# Editing a minibinder against a bacterial N-acetyltransferase

The target is a bacterial N-acetyltransferase, or possibly one domain of it, and the binder is a helical protein of 67 residues.

Target sequence: MGELASAIRIIEADPADPAATFAASQYYAELAARFEEGFDPGIGGAVSDPSIVPPRGALLLAMIGDEAVGCGAVTFHDADTAEIKRVWTTPSVRGTGLGRRLIEELEALAAAAGATTVQLDTNRALTEAVAMYRRLGYHEVPAYNDNPYAHHWFAKSLSQSAYGRSDRGASAAWRSRDSR

Starting binder: SLSKEEQLRLARELLRALERRRETAGGEEATTLDKLIFRARQLIAAIEQGDEESARMWADRIERGLQ

The predicted pose of the binder on its target:
């Protein structure tokens, strides 16, 4: 577990990059397999949000070598609120804490952007994601969108965030290789 | 106000200045500079795309962060 987790790098990526399109296709396939009503990317819009790139958002990939093993995105709705979307990990890295790492890195980007609140939604079929968000300090809130696939809406205040805890090298991972 | 070209020139000058300071910074200053560098990159992207609303937002966030 520790060796596999230490091999995973989290980087910022362009949605058009091959690794990003691979991660998106795996994410769509999992939603289609797990949602009771199925999943149609054309209807859902949830995974094709155009605001997951600068200046309106960011996309992160979790990589082992050249292969994407997870992803997550954050968008900036307004001065105070960010939204996390498209969180996915491949089954082979589950149990490594990668989902938590992705959320923590996305929260760090939201804080760097100046947000004080992070929101997200999820489908009831994703029970492990619901459990993870509660453990990470998210609490359920009234629906803030009309996403037809969402059944839970969560929020977290960044004023009580784990910035000090997430600074243990995790935030350095979102620095792209271009910044060096 | 300023033309797109002038806005880009100023935003890129700001980014370069922040990156230069980052090279020798540590501790809390390095963290603050990393946040400002992130915001400057968002500002440049907004100006390049002609996204005036985002450009105003990022400029404001940078200004507040500079004190």
């Amino acid at each position: 577990m520790g060796e596999l987790a230490s091999a995973i790098r989290i980087i910022e990526a362009d949605p058009a990059d091959p690794a990003a399109t691979f991660a998106a296709s795996q994410y769509y396939a999992e939603l289609a397999a797990r949602f009771e009503e199925g999943f149609d990317p054309g209807i859902g819009g949830a995974v094709s949000d155009p605001s997951i790139v600068p200046p309106r958002g960011a996309l992160l990939l979790a990589m082992i070598g050249d292969e994407a093993v997870g992803c997550g995105a954050v968008t900036f709705h307004d001065a105070d609120t960010a939204e996390i979307k498209r969180v996915w990990t491949t089954p082979s890295v589950r149990g490594t804490g990668l989902g938590r790492r992705l959320i923590e890195e996305l929260e760090a980007l939201a804080a760097a952007a100046g947000a004080t609140t992070v929101q997200l939604d999820t489908n009831r079929a994703l029970t492990e994601a619901v459990a993870m968000y509660r453990r990470l300090g998210y609490h359920e809130v009234p629906a803030y969108n009309d996403n037809p696939y969402a059944h839970h809406w969560f929020a977290k205040s960044l004023s009580q965030s784990a910035y000090g805890r997430s600074d243990r090298g995790a935030s350095a991972a979102w620095r792209s290789r271009d910044s060096r | 106000s300023l033309s797109k070209e002038e806005q880009l020139r100023l935003a890129r000058e700001l980014l370069r200045a922040l990156e230069r300071r980052r090279e020798t910074a540590g501790g809390e200053e390095a963290t603050t500079l990393d946040k400002l560098i992130f915001r400057a990159r968002q500002l440049i992207a907004a100006i390049e795309q002609g996204d005036e609303e985002s450009a105003r937002m990022w400029a404001d966030r940078i200004e507040r962060g500079l004190q």

The site spans a target loop bearing Pro54, Pro55 and Arg56, the strand residue Phe76, and a helical stretch that includes Leu109, Ala112 and Ala113. The binder meets it mainly with helices 2 and 3. All structures and binding changes here are computed predictions, not laboratory observations. Each step edits the incumbent, the best design so far, and is compared with it.

## Step 1: R39Y

Here R39Y sharply lowers predicted binding. The binder's Arg39, on helix 2, hydrogen-bonds to the backbone of target Ala112, and with tyrosine the model cannot place the binder reliably. A rigid ring probably cannot reproduce arginine's flexible reach.

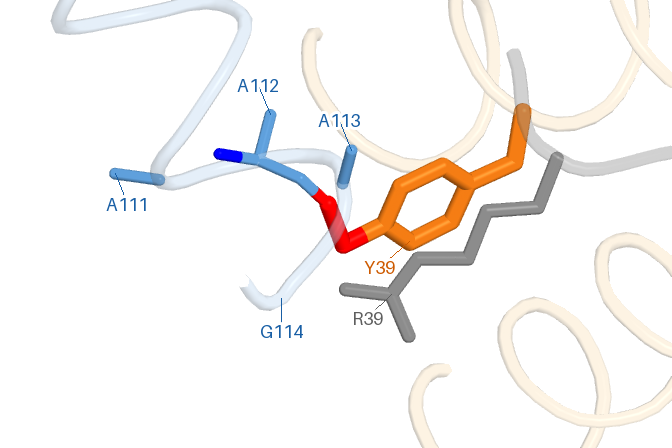
R39Y beside target Ala111 to Gly114, with the old side chain gray, the new one orange and target residues blue. Only one of the repeated predictions is pictured each time, with dashes for its possible hydrogen bonds; the description keeps to bonds found in a majority of the models.

## Step 2: D51S

When D51S is modeled, the complex is strongly destabilized. Asp51, in the binder loop between helices 2 and 3, forms a salt bridge with target Arg56. Neutral serine cannot supply that charge, which may be why no dependable pose emerges.

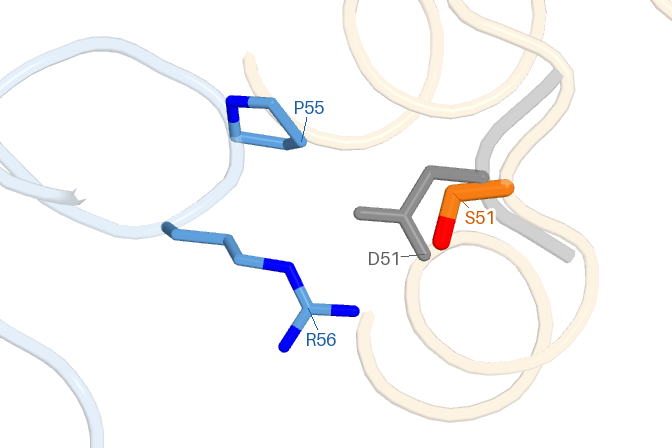
D51S, overlaid on the earlier pose, near target Pro55 and Arg56.

## Step 3: K35E

The predicted outcome for K35E is a wash, and the incumbent stays. Lysine and glutamate both rest against target Ala112 from helix 2, suggesting that the contact depends little on charge.

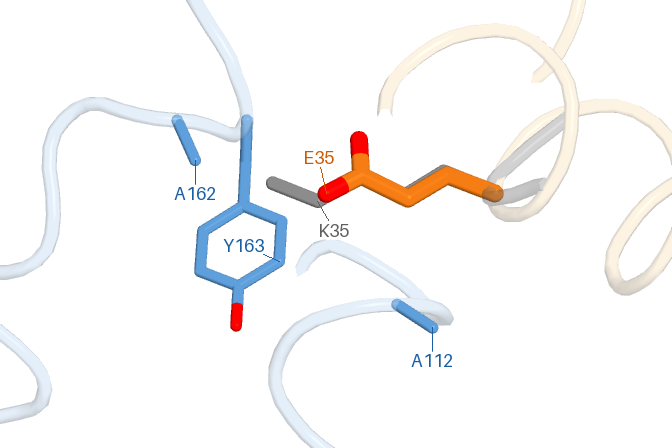
K35E near target Ala112, Ala162 and Tyr163.

## Step 4: S54R

Should S54R be made, recognition of the target is expected to deteriorate badly. The binder's Ser54, on helix 3, touches target Pro55 and hydrogen-bonds to Arg56. Arginine would bring bulk and like charge to this spot, either of which could explain why the pose becomes uncertain.

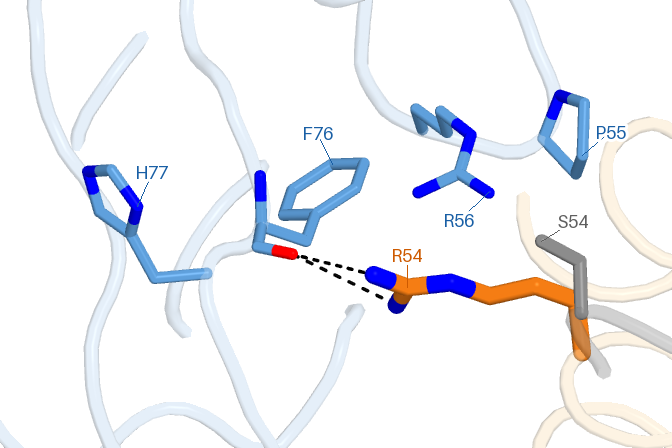
S54R with target Pro55, Arg56, Phe76 and His77.

## Step 5: R21E

Against the incumbent, the R21E variant ties on predicted affinity and is not kept. The pose moves, but neither side chain at this helix 1 position makes lasting contact with the target.

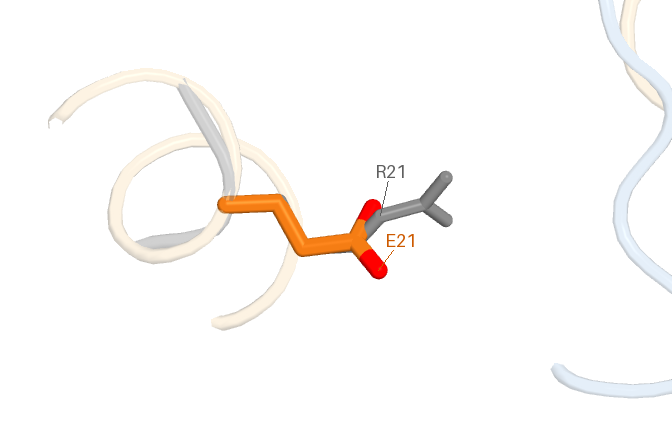
R21E, with no target residue close enough to draw.

## Step 6: E53D

Here E53D keeps predicted binding steady, leaving the incumbent in place. The binder's Glu53, on helix 3, pairs with target Arg56, while the shorter aspartate loses that salt bridge in a shifted pose. This bridge appears more dispensable than Asp51's.

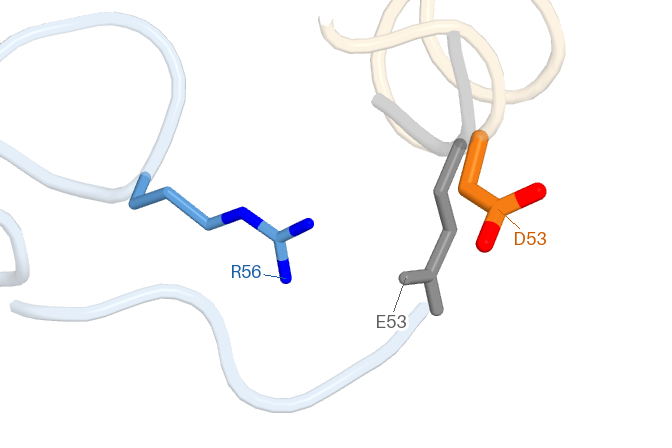
E53D near target Arg56.

## Step 7: F38W+S54D

When F38W+S54D is modeled, the complex is severely destabilized and has no trustworthy pose. The binder's Phe38, on helix 2, sits against target Phe76, Leu109, Ala112 and Ala113. Tryptophan may crowd that patch, or aspartate may fit poorly by target Pro55; the pair does not separate these possibilities.

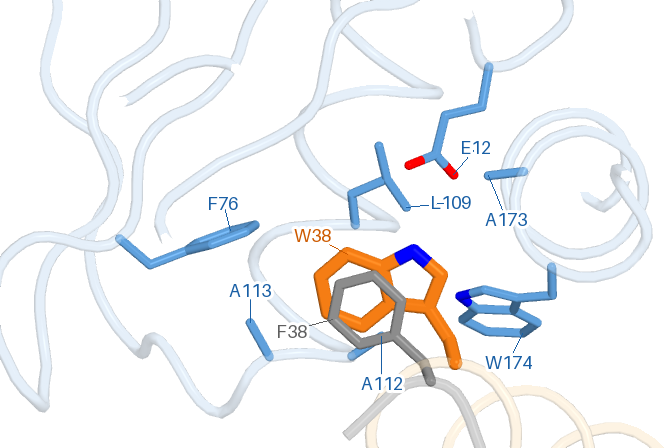
F38W among target Phe76, Leu109, Ala112, Ala113 and Trp174.

## Step 8: A46Y+W58M

The predicted outcome for A46Y+W58M is a heavy loss, with the binder's placement unresolved. Its Ala46, on helix 2, touches target Pro55. Its Trp58, on helix 3, hydrogen-bonds to that proline's backbone and covers Phe76 and Ala113. Either added bulk at 46 or the missing ring at 58 could be responsible.

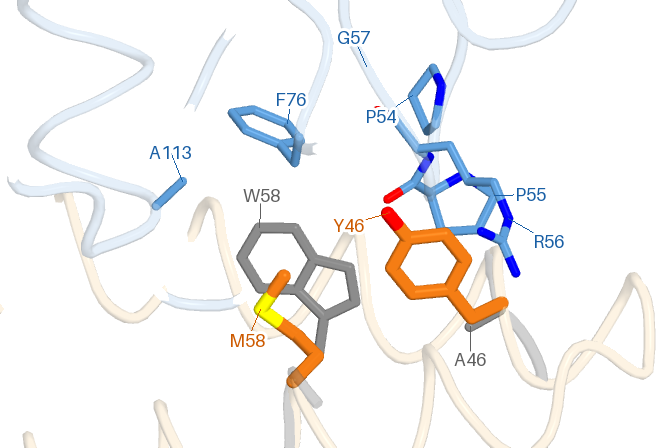
A46Y+W58M, overlaid on the earlier pose, around target Pro54, Pro55, Phe76 and Ala113.

## Step 9: F38W+W58F

Should F38W+W58F be made, predicted recognition deteriorates steeply, again without a credible pose. The edits swap the two binder rings that share target Phe76 and Ala113. F38W has now appeared in two large losses, which makes it suspect, but it has not been tested alone.

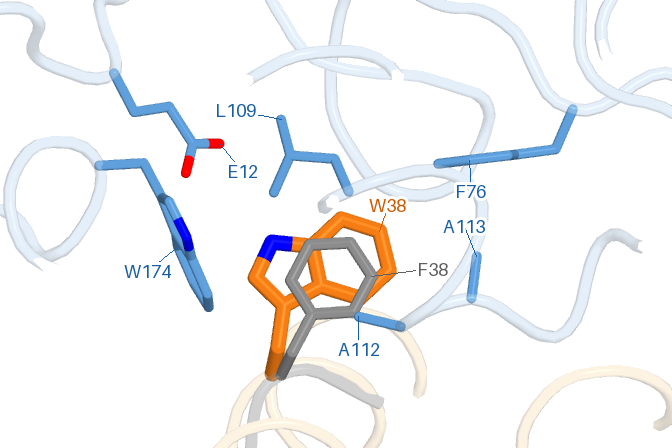
F38W, overlaid on the earlier pose, near target Phe76, Leu109, Ala113 and Trp174.

## Step 10: A45L

Against the incumbent, the A45L variant wins on predicted affinity and is carried forward. Like alanine, leucine reaches from helix 2 to target Pro54 and Pro55, and its larger nonpolar surface probably covers their rings better. The pose shifts, taking the binder's Ser54 off Pro55.

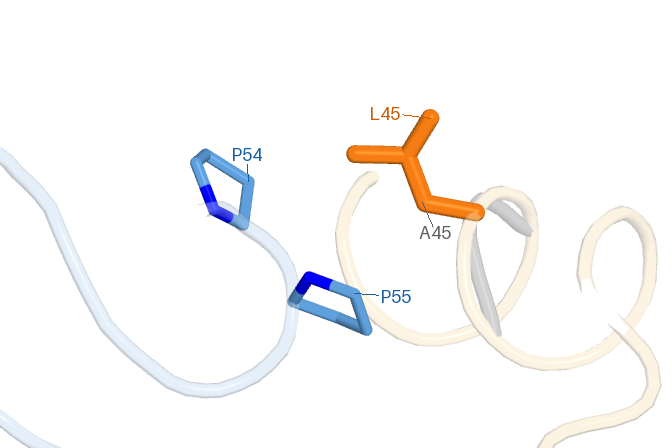
A45L beside target Pro54 and Pro55.

## Step 11: F38Y

Here F38Y raises predicted binding and joins the incumbent. Tyrosine keeps the contacts with target Leu109, Ala112 and Ala113 but trades Phe76 for Trp174. As the pose adjusts, the binder's Arg64 gains a salt bridge with target Asp80, its Arg61 loses a backbone hydrogen bond to Ala79, and its Glu53 nears the like-charged Asp78. The benefit may owe as much to this reseating as to the added hydroxyl.

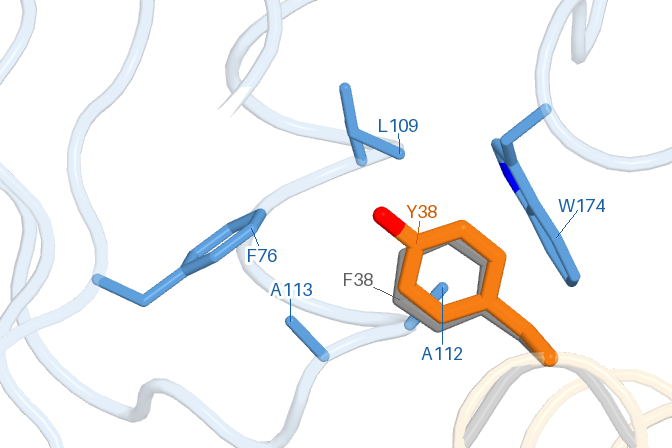
F38Y with target Phe76, Leu109, Ala112, Ala113 and Trp174.

## Step 12: W58F

When W58F is modeled, the complex is stabilized, and the edit is kept. Phenylalanine gives up the hydrogen bond to target Pro55 and instead lies against it, while still covering Phe76 and Ala113. In the shifted pose, the binder's Arg39 adds a backbone hydrogen bond to target Ala111 and its Arg61 touches Gly114. The smaller ring may let the helices settle closer. This casts further suspicion on F38W in step 9, although the background has changed since.

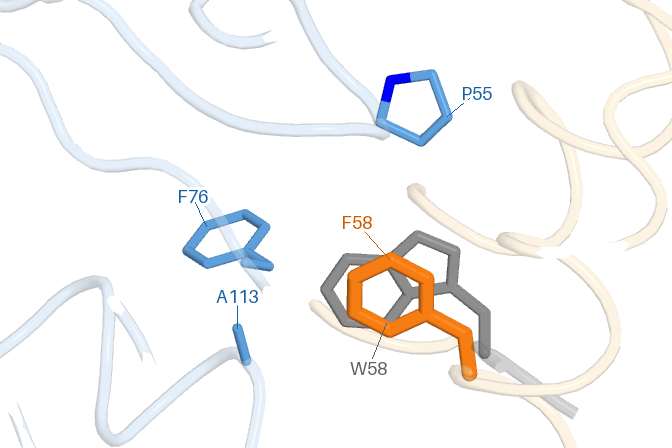
W58F with target Pro55, Phe76 and Ala113.

## Step 13: Q49E

The predicted outcome for Q49E is a large loss. The binder's Gln49, on helix 2, by now only grazes target Pro54 and Pro55, as does glutamate. The pose moves and the binder's Arg61 loses a hydrogen bond to the backbone of target His77, but the local contacts do not explain so large a drop.

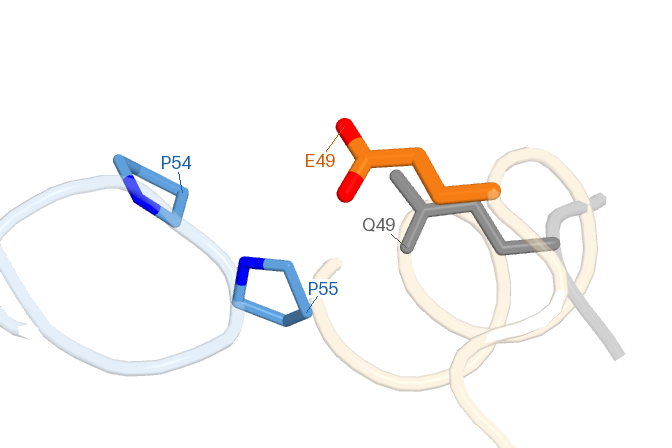
Q49E near target Pro54 and Pro55.

## Step 14: Q49M

Should Q49M be made, recognition is expected to deteriorate, though less than with glutamate. Methionine makes fuller contact with target Pro55, so extra packing alone is not enough. Both results suggest a preference for a neutral polar side chain here.

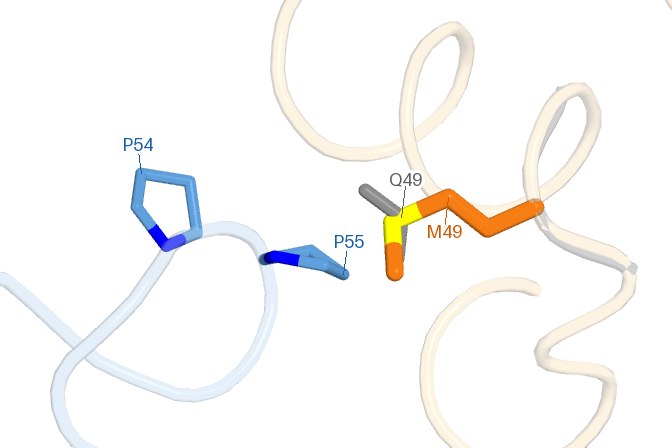
Q49M near target Pro54 and Pro55.

## Step 15: R39T

Against the incumbent, the R39T variant loses heavily on predicted affinity and finds no reliable pose. The binder's Arg39 now hydrogen-bonds to the backbones of target Ala111 and Ala112 and leans on Ala113. With both tyrosine and threonine faring badly, arginine's length and positively charged donor group seem important at this helix end.

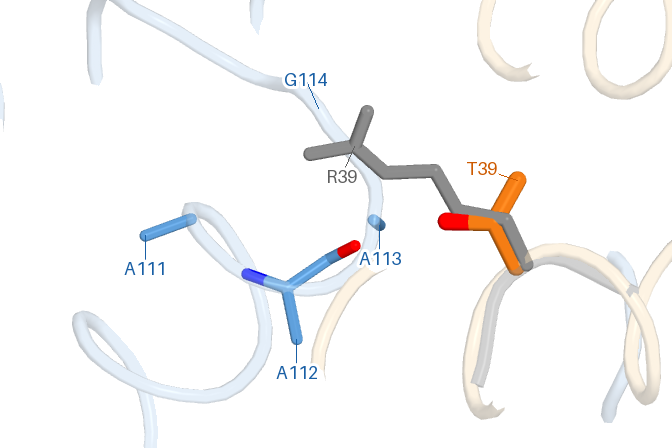
R39T, overlaid on the earlier pose, beside target Ala111 to Gly114.

## Step 16: S54A+E63R

Here S54A+E63R raises predicted binding, and both helix 3 edits are retained. The binder's Ala54 only brushes target Pro55, and position 63 has no persistent target contact before or after. The pose shifts so that the binder's Asp34 and Tyr38 lie against target Trp174, with Asp34 also forming a salt bridge to Arg175. These distant contacts may explain the gain, but neither edit can be credited alone.

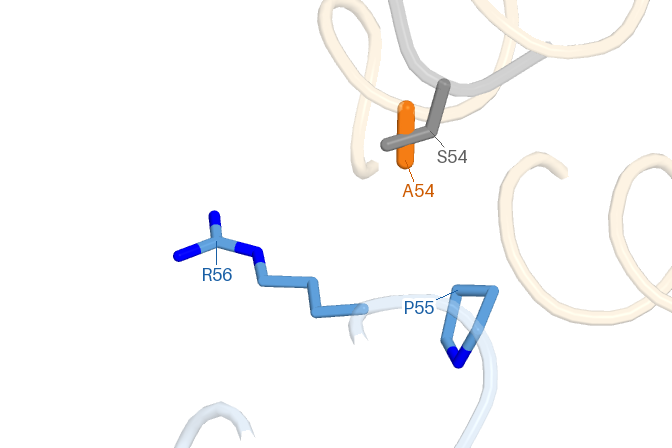
S54A near target Pro55 and Arg56.

## Step 17: F58Q

When F58Q is modeled, the complex is greatly destabilized, and the binder's position becomes uncertain. Its Phe58 spans target Pro55, Phe76 and Ala113, a nonpolar surface that a polar amide is unlikely to cover well.

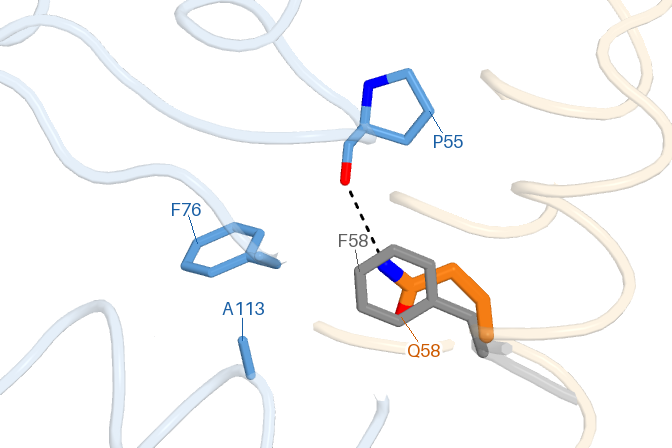
F58Q with target Pro55, Phe76 and Ala113.

## Step 18: Q42M

The predicted outcome for Q42M is a wash, so it is not adopted. On helix 2, methionine rests on target Pro54 and Pro55, which glutamine only skims, and the binder's Lys35 picks up target Tyr163. The added contacts bring no clear benefit.

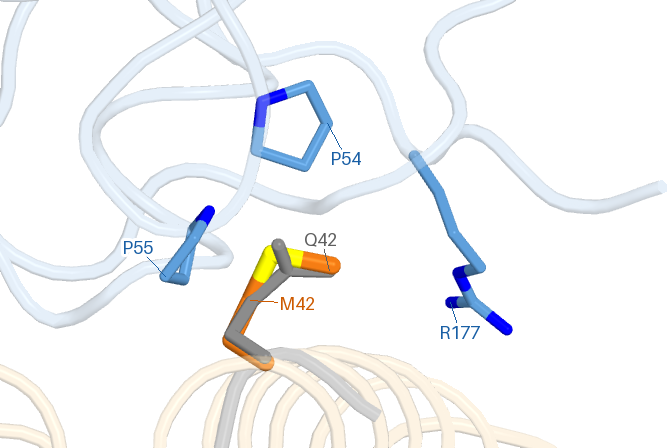
Q42M with target Pro54, Pro55 and Arg177.

## The final design

The best design carries A45L+F38Y+W58F+S54A+E63R. It is predicted to bind far better than the start, with a confidently modeled interface.

Final binder: SLSKEEQLRLARELLRALERRRETAGGEEATTLDKLIYRARQLILAIEQGDEEAARMFADRIRRGLQ

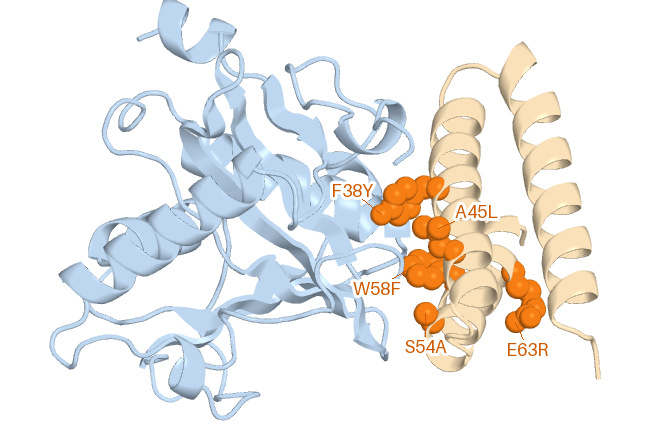
The final complex, with the target pale blue, the binder pale orange and side chains that differ from the start as orange spheres.

## What this target wants

The predictions favor a nonpolar core made of three binder residues: Tyr38 over target Leu109, Ala112, Ala113 and Trp174, Phe58 across Pro55, Phe76 and Ala113, and Leu45 on the two prolines. Around it, they favor arginine at binder position 39 for the backbone of target Ala111 and Ala112, and aspartate at 51 for target Arg56. The final model also pairs the binder's Arg61 and Arg64 with target Asp80 and its Asp34 with target Arg175, though no step edits those residues.

The predictions argue against replacing the binder's Arg39, Asp51 or Gln49, and against glutamine at 58. Small side chains look safest at 54 and 46, and tryptophan at 38 looks risky, although the evidence for 46 and 38 comes only from paired edits. Binder positions 21, 35, 42 and 53 tolerate the edits tried, with no predicted gain.